# Designing a minibinder against a BetI-type repressor domain

The target is a BetI-type transcriptional repressor C-terminal domain-containing protein from an Actinomycetota bacterium.

Target sequence: MRYLVEEDVAYQKVWLELQALAWSQPGLRERVARVHGEWRGVLLEAFERARVEHSIDIPVGVLVTLVTTFNEGVILNRASGISDGHAELLEWIERWLGDGDRGAQ

Starting binder sequence: KKKKKDKKKSLKRLVRIVLRFGNRLPSAAFPSPSSSSSSDDDAAEFLAKRAAIIAAAIKEEFGDSDDVRFIVRFFVRKYVGVFRIYIDYKRGR

Here is the predicted structure of the unmutated complex.
Amino acid sequence: MRYLVEEDVAYQKVWLELQALAWSQPGLRERVARVHGEWRGVLLEAFERARVEHSIDIPVGVLVTLVTTFNEGVILNRASGISDGHAELLEWIERWLGDGDRGAQ
Amino acid sequence: KKKKKDKKKSLKRLVRIVLRFGNRLPSAAFPSPSSSSSSDDDAAEFLAKRAAIIAAAIKEEFGDSDDVRFIVRFFVRKYVGVFRIYIDYKRGR
């Protein structure tokens, strides 16, 4: 039986494999793109609702693309044991988002 | 007792949760539904168990709030959608 960690590796491998296969298989490509659009739609909805209470004028689509591209890049790099710069970029993004108010406790 | 404090959703909090959980593995163990061969029932059971593990892991780490429910929906759709495509692909669909 599989451990949870092994199952998460299987997710990463499956997703990368499907994207590679989609390059040459139009039906698979369309389905991969549709599923991606569905996840993106959920984040767009969540971020748009949260933006109303945020003082930063940031395009929601840009933020969704930033976070999903970062996560996909981490997944790809981890397949090769690469983690350089990921923690630093995460910290930078968090500071950038937090710089709107220095009075916060 | 009813509090409306969680209506103030921070975009910053949502972004932080997505970035941090996207780099981490769920910690809960989950047995594989492996032994029997009804392939559609096996796939549905696998996907439902996967969704439950993901939801539980996110809620355990970040609590249960409106923000977290959106994050759970995002990750569940991501994982389940990928595995659904894979299962169908392996079956020639």
């Amino acid at each position: 039986m599989r451990y949870l960690v092994e199952e998460d590796v299987a997710y990463q491998k499956v997703w990368l494999e499907l994207q590679a296969l989609a390059w040459s298989q139009p039906g698979l490509r369309e389905r991969v793109a549709r599923v991606h659009g569905e996840w993106r739609g959920v984040l767009l909805e969540a971020f748009e609702r949260a933006r109303v209470e945020h003082s930063i004028d940031i395009p929601v689509g840009v933020l969704v693309t930033l976070v999903t591209t970062f996560n996909e890049g981490v997944i790809l790099n981890r397949a090769s044991g690469i983690s350089d710069g990921h923690a630093e970029l995460l910290e930078w993004i968090e500071r950038w988002l937090g710089d709107g108010d220095r009075g916060a406790q | 007792k009813k509090k409306k404090k969680d209506k103030k959703k921070s975009l910053k909090r949502l972004v932080r949760i997505v970035l941090r959980f996207g780099n981490r593995l769920p910690s809960a163990a989950f047995p594989s539904p492996s032994s029997s061969s009804s392939s559609d029932d096996d796939a549905a059971e696998f996907l439902a168990k996967r969704a439950a593990i993901i939801a539980a892991a996110i809620k355990e780490e970040f609590g249960d709030s409106d923000d977290v429910r959106f994050i759970v929906r995002f990750f569940v759709r991501k994982y389940v959608g990928v595995f659904r495509i894979y299962i169908d692909y392996k079956r020639g669909r």

All structures and binding outcomes here are computed predictions, not measurements.

## Round 1: L25H and P26H

With L25H and P26H in place, the binder is predicted to match the starting design. Loop residue Leu25 only grazes the target, whereas His25 hydrogen-bonds to target Arg78. Binder position 26 exchanges target Leu4 for Val5 and Val9. These contacts bring no net gain, so the starting design remains the current lead.

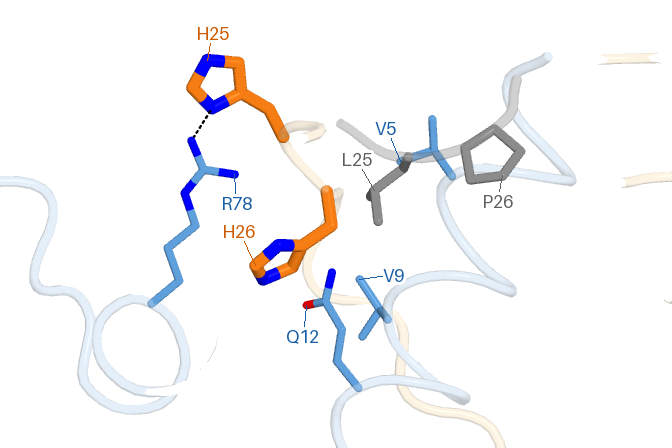
L25H and P26H near target Val5, Val9 and Arg78, with the old binder overlaid on the new pose (old side chains gray, new orange, target blue). These views use one predicted model apiece and draw its polar contacts as dashes; the discussion ignores those that don't recur across predictions.

## Round 2: L19I and Y79E

The binder bearing L19I and Y79E is predicted to stick far worse than the current lead. Binder Leu19 normally rests against target Val67, Phe70 and Leu90, and Tyr79 against target Tyr11, but the variant yields no reliable complex. Either the altered branching at 19 or the charge at 79 could disturb this packing.

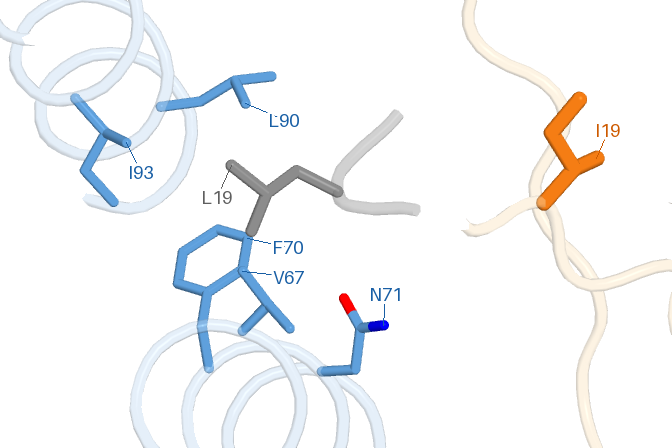
L19I overlaid on the earlier pose, near target Val67, Phe70 and Leu90.

## Round 3: V18Y and R50W

The V18Y/R50W variant shows inferior predicted binding to the current lead. Binder Tyr18 retains valine's contacts with target Leu43 and Val67 and its hydrogen bond to Asn71, and also reaches Thr68. Position 50 makes no consistent contact either way. The larger ring may crowd the site, though neither change is tested alone.

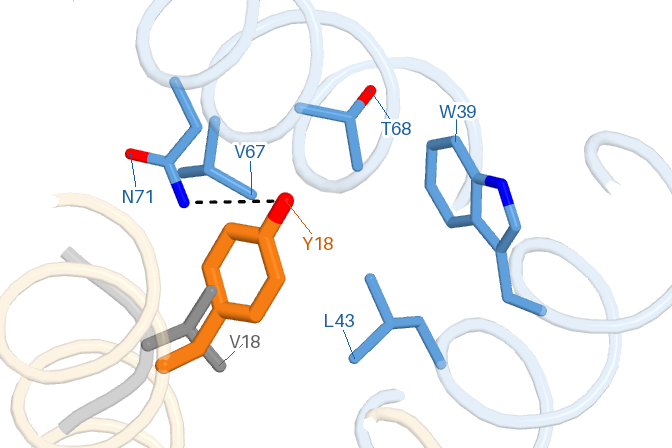
V18Y among target Leu43, Val67, Thr68 and Asn71.

## Round 4: L14N

With L14N, the binder falls far short of the current lead in the prediction. Leu14, in the first helix, lies against target Phe47, and with asparagine no dependable pose emerges. A polar amide is probably a poor partner for that aromatic surface.

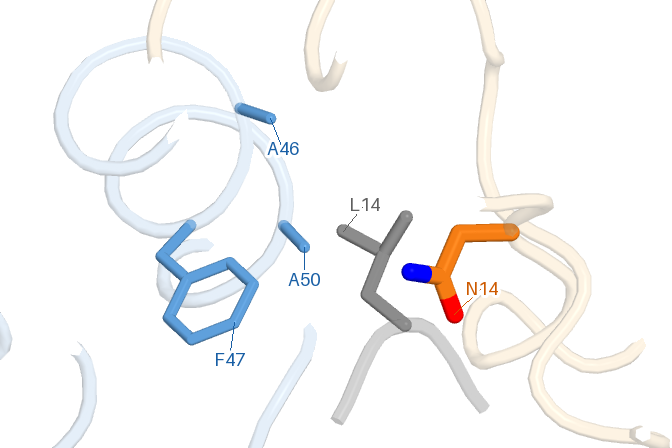
L14N overlaid on the earlier pose, near target Ala46, Phe47 and Ala50.

## Round 5: R73K and Y79F

The binder bearing R73K and Y79F is expected to stick as well as the current lead, which is retained. In the third helix, Lys73 still touches target Val42 but loses arginine's salt bridge to Glu45. Phe79 meets target Tyr11 as tyrosine does. Both the salt bridge and the hydroxyl appear dispensable.

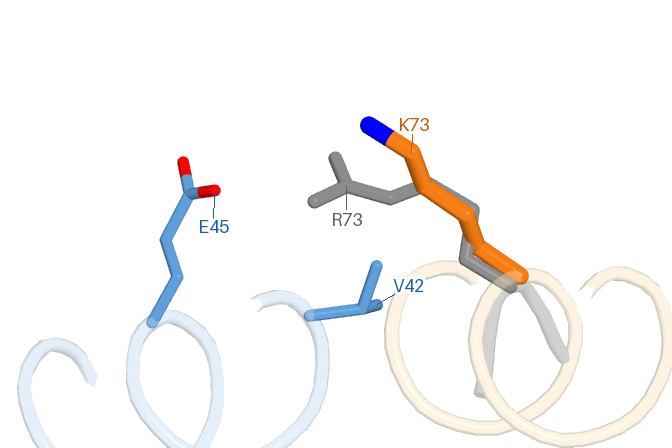
R73K beside target Val42 and Glu45.

## Round 6: L19D and V82L

The L19D/V82L variant has poorer computed binding than the current lead. Binder Asp19 keeps only Leu90 of its nonpolar target partners. Leu82 retains target Tyr11 and Trp15 but trades Val14 and Trp39 for Leu18 and Val35. The binder repositions, and its Arg20 loses a salt bridge to target Glu94. Either the charge at 19 or the bulk at 82 could be responsible.

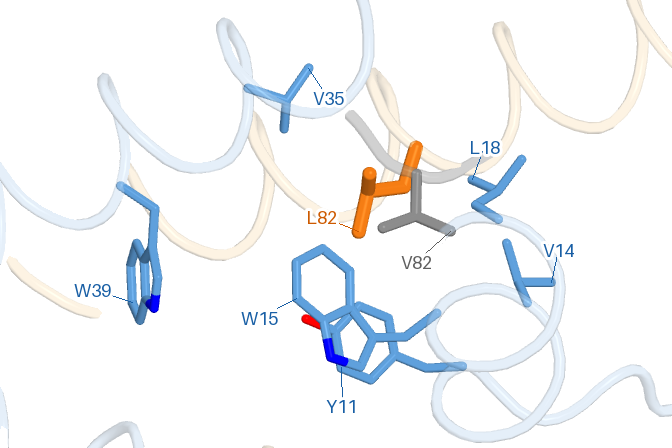
V82L among target Tyr11, Val14, Trp15, Leu18, Val35 and Trp39.

## Round 7: L11Q and R16Y

With L11Q and R16Y, the binder is predicted to underperform the current lead by a wide margin. Binder Leu11 ordinarily nestles among target Phe47, Ala50 and Leu63, while Arg16 lies against target Glu94. The variant cannot be placed with confidence. Glutamine in a hydrophobic patch is a plausible cause, but Tyr16 may contribute.

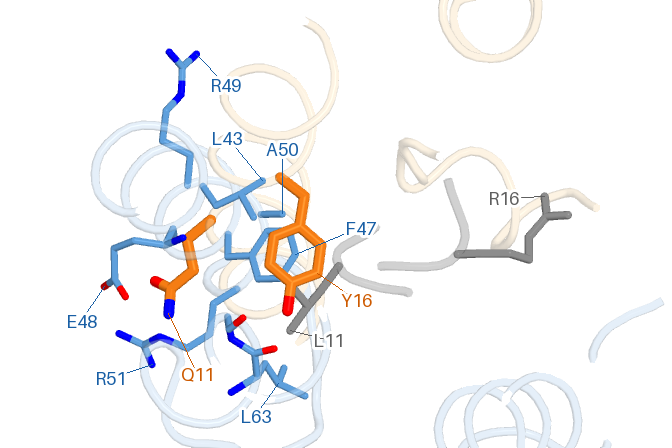
L11Q and R16Y overlaid on the earlier pose, with target Phe47, Ala50 and Leu63.

## Round 8: D88R

The binder bearing D88R is modelled to stick about as well as the current lead and is not kept. Binder Asp88 forms a salt bridge with target Arg31, whereas Arg88 sets like charges side by side. The reversal costs little overall, perhaps because solvent screens the pair.

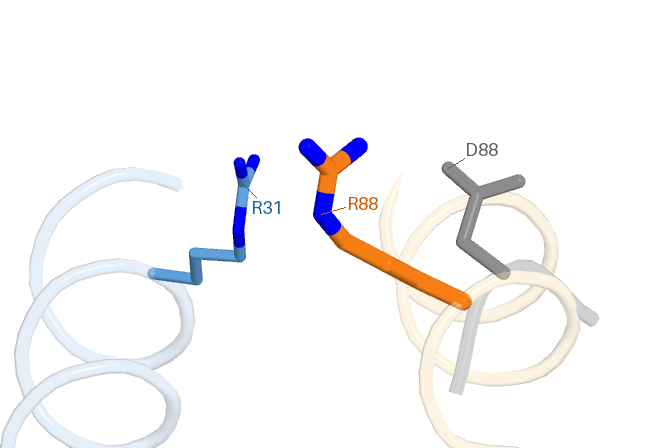
D88R next to target Arg31.

## Round 9: L19K

The L19K variant's predicted binding is inferior to the current lead's. Binder Lys19 still touches target Phe70 and Leu90 but loses Val67, and neighboring Arg16 and Arg20 both disengage from target Glu94. This single change suggests that the patch disfavors a charged side chain, consistent with the aspartate in round 6.

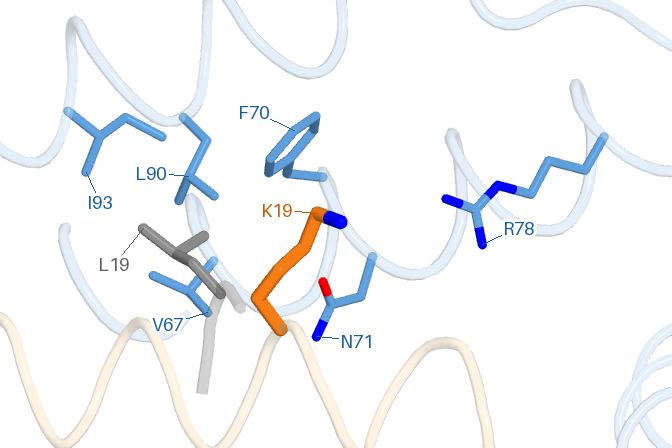
L19K near target Val67, Phe70 and Leu90.

## Round 10: R77Q

With R77Q in place, the binder appears to equal the current lead in the prediction. Position 77 gives up its contact with target Val42 and gains a backbone hydrogen bond with target Trp39. The exchange seems even, and arginine stays.

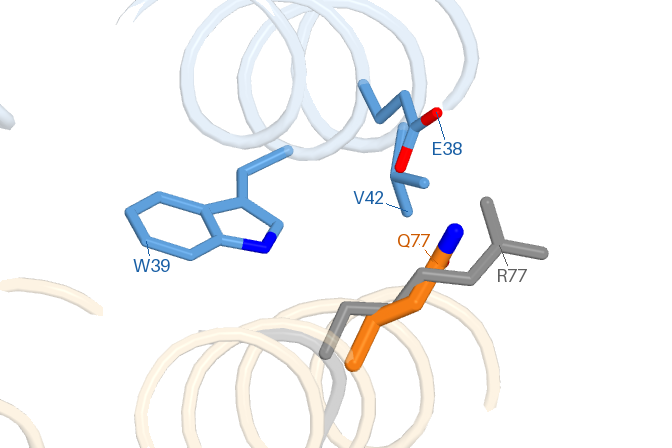
R77Q near target Glu38, Trp39 and Val42.

## Round 11: L11N

The binder bearing L11N is predicted to stick much worse than the current lead. Leucine's fit against target Phe47, Ala50 and Leu63 gives way to a complex too uncertain to interpret. A polar amide at 11 thus suffices for a large loss, supporting that reading of round 7.

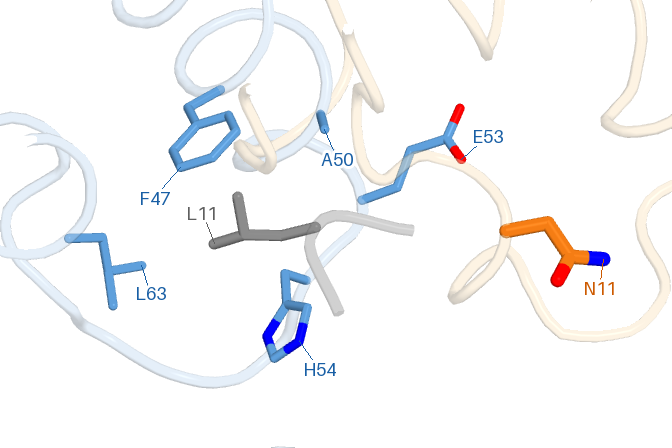
L11N overlaid on the earlier pose, near target Phe47, Ala50 and Leu63.

## Round 12: N23L and F70L

The N23L/F70L variant shows superior predicted binding and becomes the current lead. Binder Asn23 touches only target Val74, whereas Leu23 also reaches target Phe70 and Asn71, extending the first helix's hydrophobic face. Binder Leu70 keeps phenylalanine's contacts with target Ala46 and Arg49. Added nonpolar burial at 23 could explain the gain, but the changes are not separated.

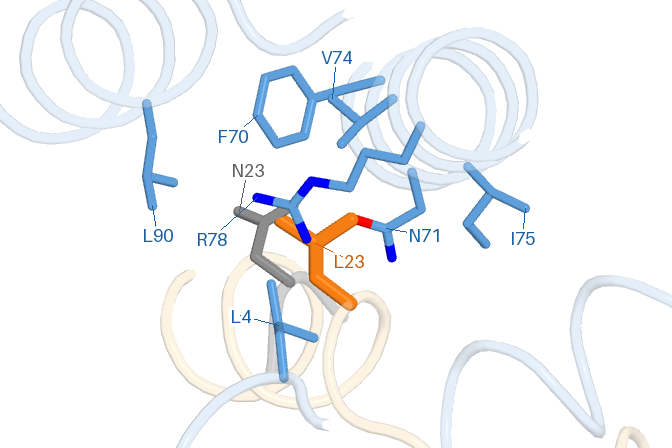
N23L beside target Phe70, Asn71 and Val74.

## Round 13: L11M

With L11M, the binder is predicted to underperform the current lead. Met11 keeps target Phe47, Ala50 and Arg51 and swaps Ile56 for Leu63, while binder Lys12, Val18 and Arg20 lose nonpolar contacts. The penalty is milder than with the amides, suggesting that both hydrophobicity and leucine's shape matter.

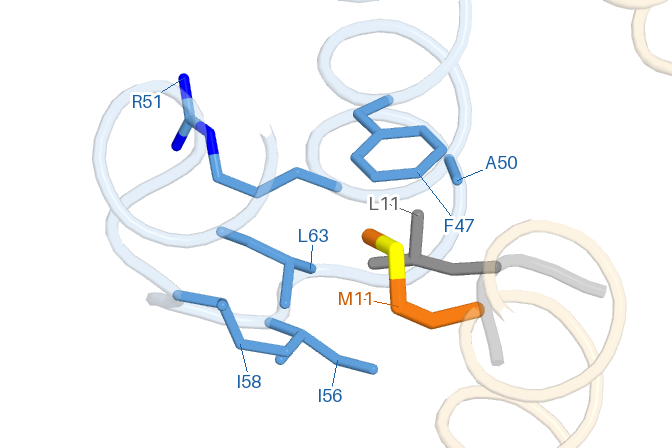
L11M among target Phe47, Ala50, Arg51, Ile56 and Leu63.

## Round 14: K5P and D88N

The binder bearing K5P and D88N is expected to stick as well as the current lead, and neither change is kept. Binder position 5 has no lasting target contact with either residue. Asn88 loses the salt bridge and merely brushes target Arg31, again suggesting that this pairing contributes little.

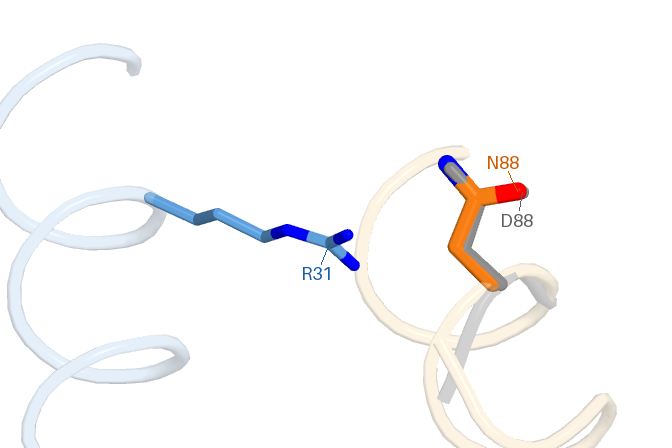
D88N next to target Arg31.

## Round 15: G81D

The G81D variant surpasses the current lead in computed binding and replaces it. Gly81, in the third helix, scarcely reaches target Val35. Aspartate lies against target Val35 and Trp39 and hydrogen-bonds to the latter. It also approaches the like charge of target Glu38, which now forms a salt bridge with binder Arg77. The added contacts apparently outweigh any repulsion.

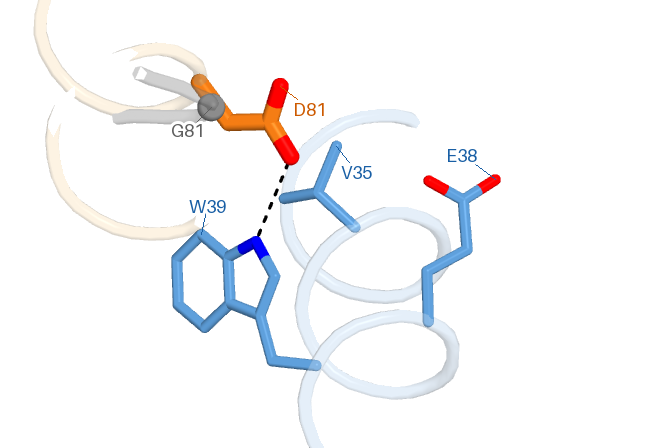
G81D near target Val35, Glu38 and Trp39.

## Round 16: V15I

With V15I in place, the binder is predicted to match the current lead. Ile15 retains valine's contacts with target Phe47 and Leu97 and adds Leu63. The site seems to accommodate the extra carbon without rewarding it, so valine stays.

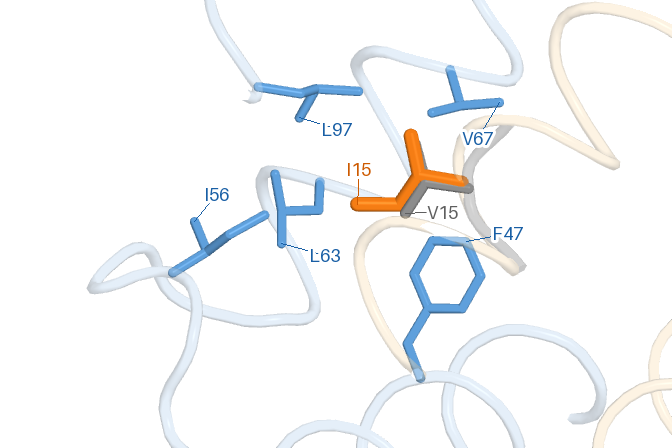
V15I among target Phe47, Leu63 and Leu97.

## Round 17: S27N

The binder bearing S27N is modelled to stick as well as the current lead and is set aside. Loop residue Ser27 touches target Ala10, while Asn27 only skims target Gln12. That loop contact evidently matters little.

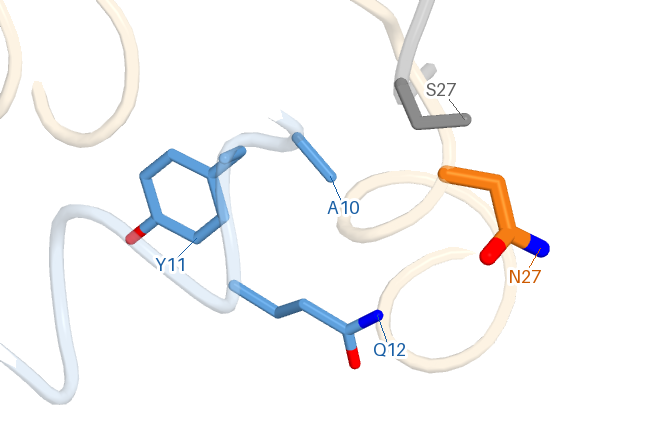
S27N near target Ala10, Tyr11 and Gln12.

## Round 18: S34R and Y79P

The S34R/Y79P variant has far poorer predicted binding than the current lead. Binder loop position 34 stays clear of steady contact. Pro79 still meets target Tyr11, but the binder moves, separating its Val18 from target Leu43 and its Arg20 from target Leu90. Proline may distort the third helix, although its effect is not isolated.

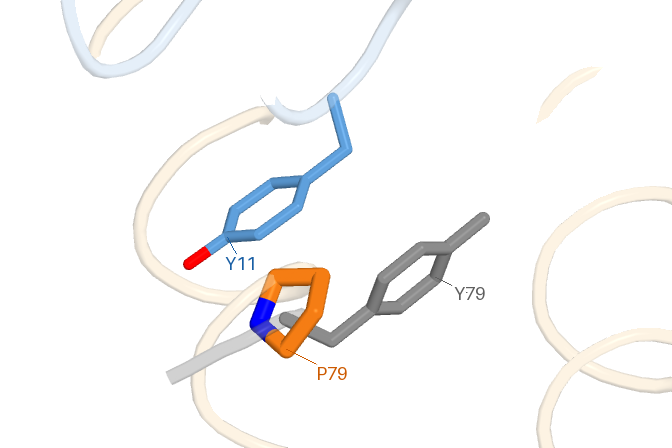
Y79P beside target Tyr11.

## Final design

The best design carries N23L, F70L and G81D. It is predicted to bind far better than the starting design, with a confidently modelled interface.

Final sequence: KKKKKDKKKSLKRLVRIVLRFGLRLPSAAFPSPSSSSSSDDDAAEFLAKRAAIIAAAIKEEFGDSDDVRLIVRFFVRKYVDVFRIYIDYKRGR

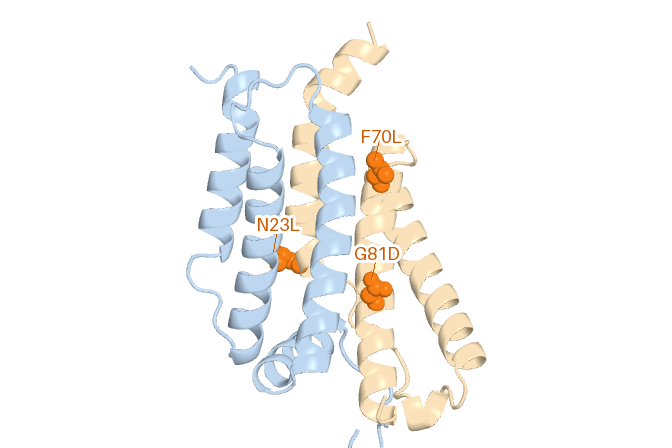
The final complex, with the target pale blue, the binder pale orange and side chains that differ from the start as orange spheres.

## What the target wants from a binder

The predictions favor a hydrophobic face on the binder's first helix. Leu11, Leu14, Val15 and Val18 surround target Phe47, while Leu19 and Leu23 cover target Phe70 and its neighbors. Leucine is the best residue tried at 11, 14 and 19, and position 15 accepts valine or isoleucine. Leucines at 23 and 70 are favored as a pair.

On the third helix, binder Phe74, Tyr79, Val82, Phe83, Ile85 and Tyr86 cover the surface around target Tyr11, Val14, Leu18 and Trp39, though most are not varied here. The predictions favor an aromatic ring at 79 and, at 81, an aspartate that hydrogen-bonds to target Trp39. The charged binder residues at 73, 77 and 88 and loop positions 25 to 27 tolerate the replacements tried.

The clearest things to avoid are polar amides at 11 and 14, methionine at 11 and charge at 19. Tyrosine at 18, isoleucine at 19, leucine at 82, and glutamate or proline at 79 are also suspect, but each appears only alongside another change.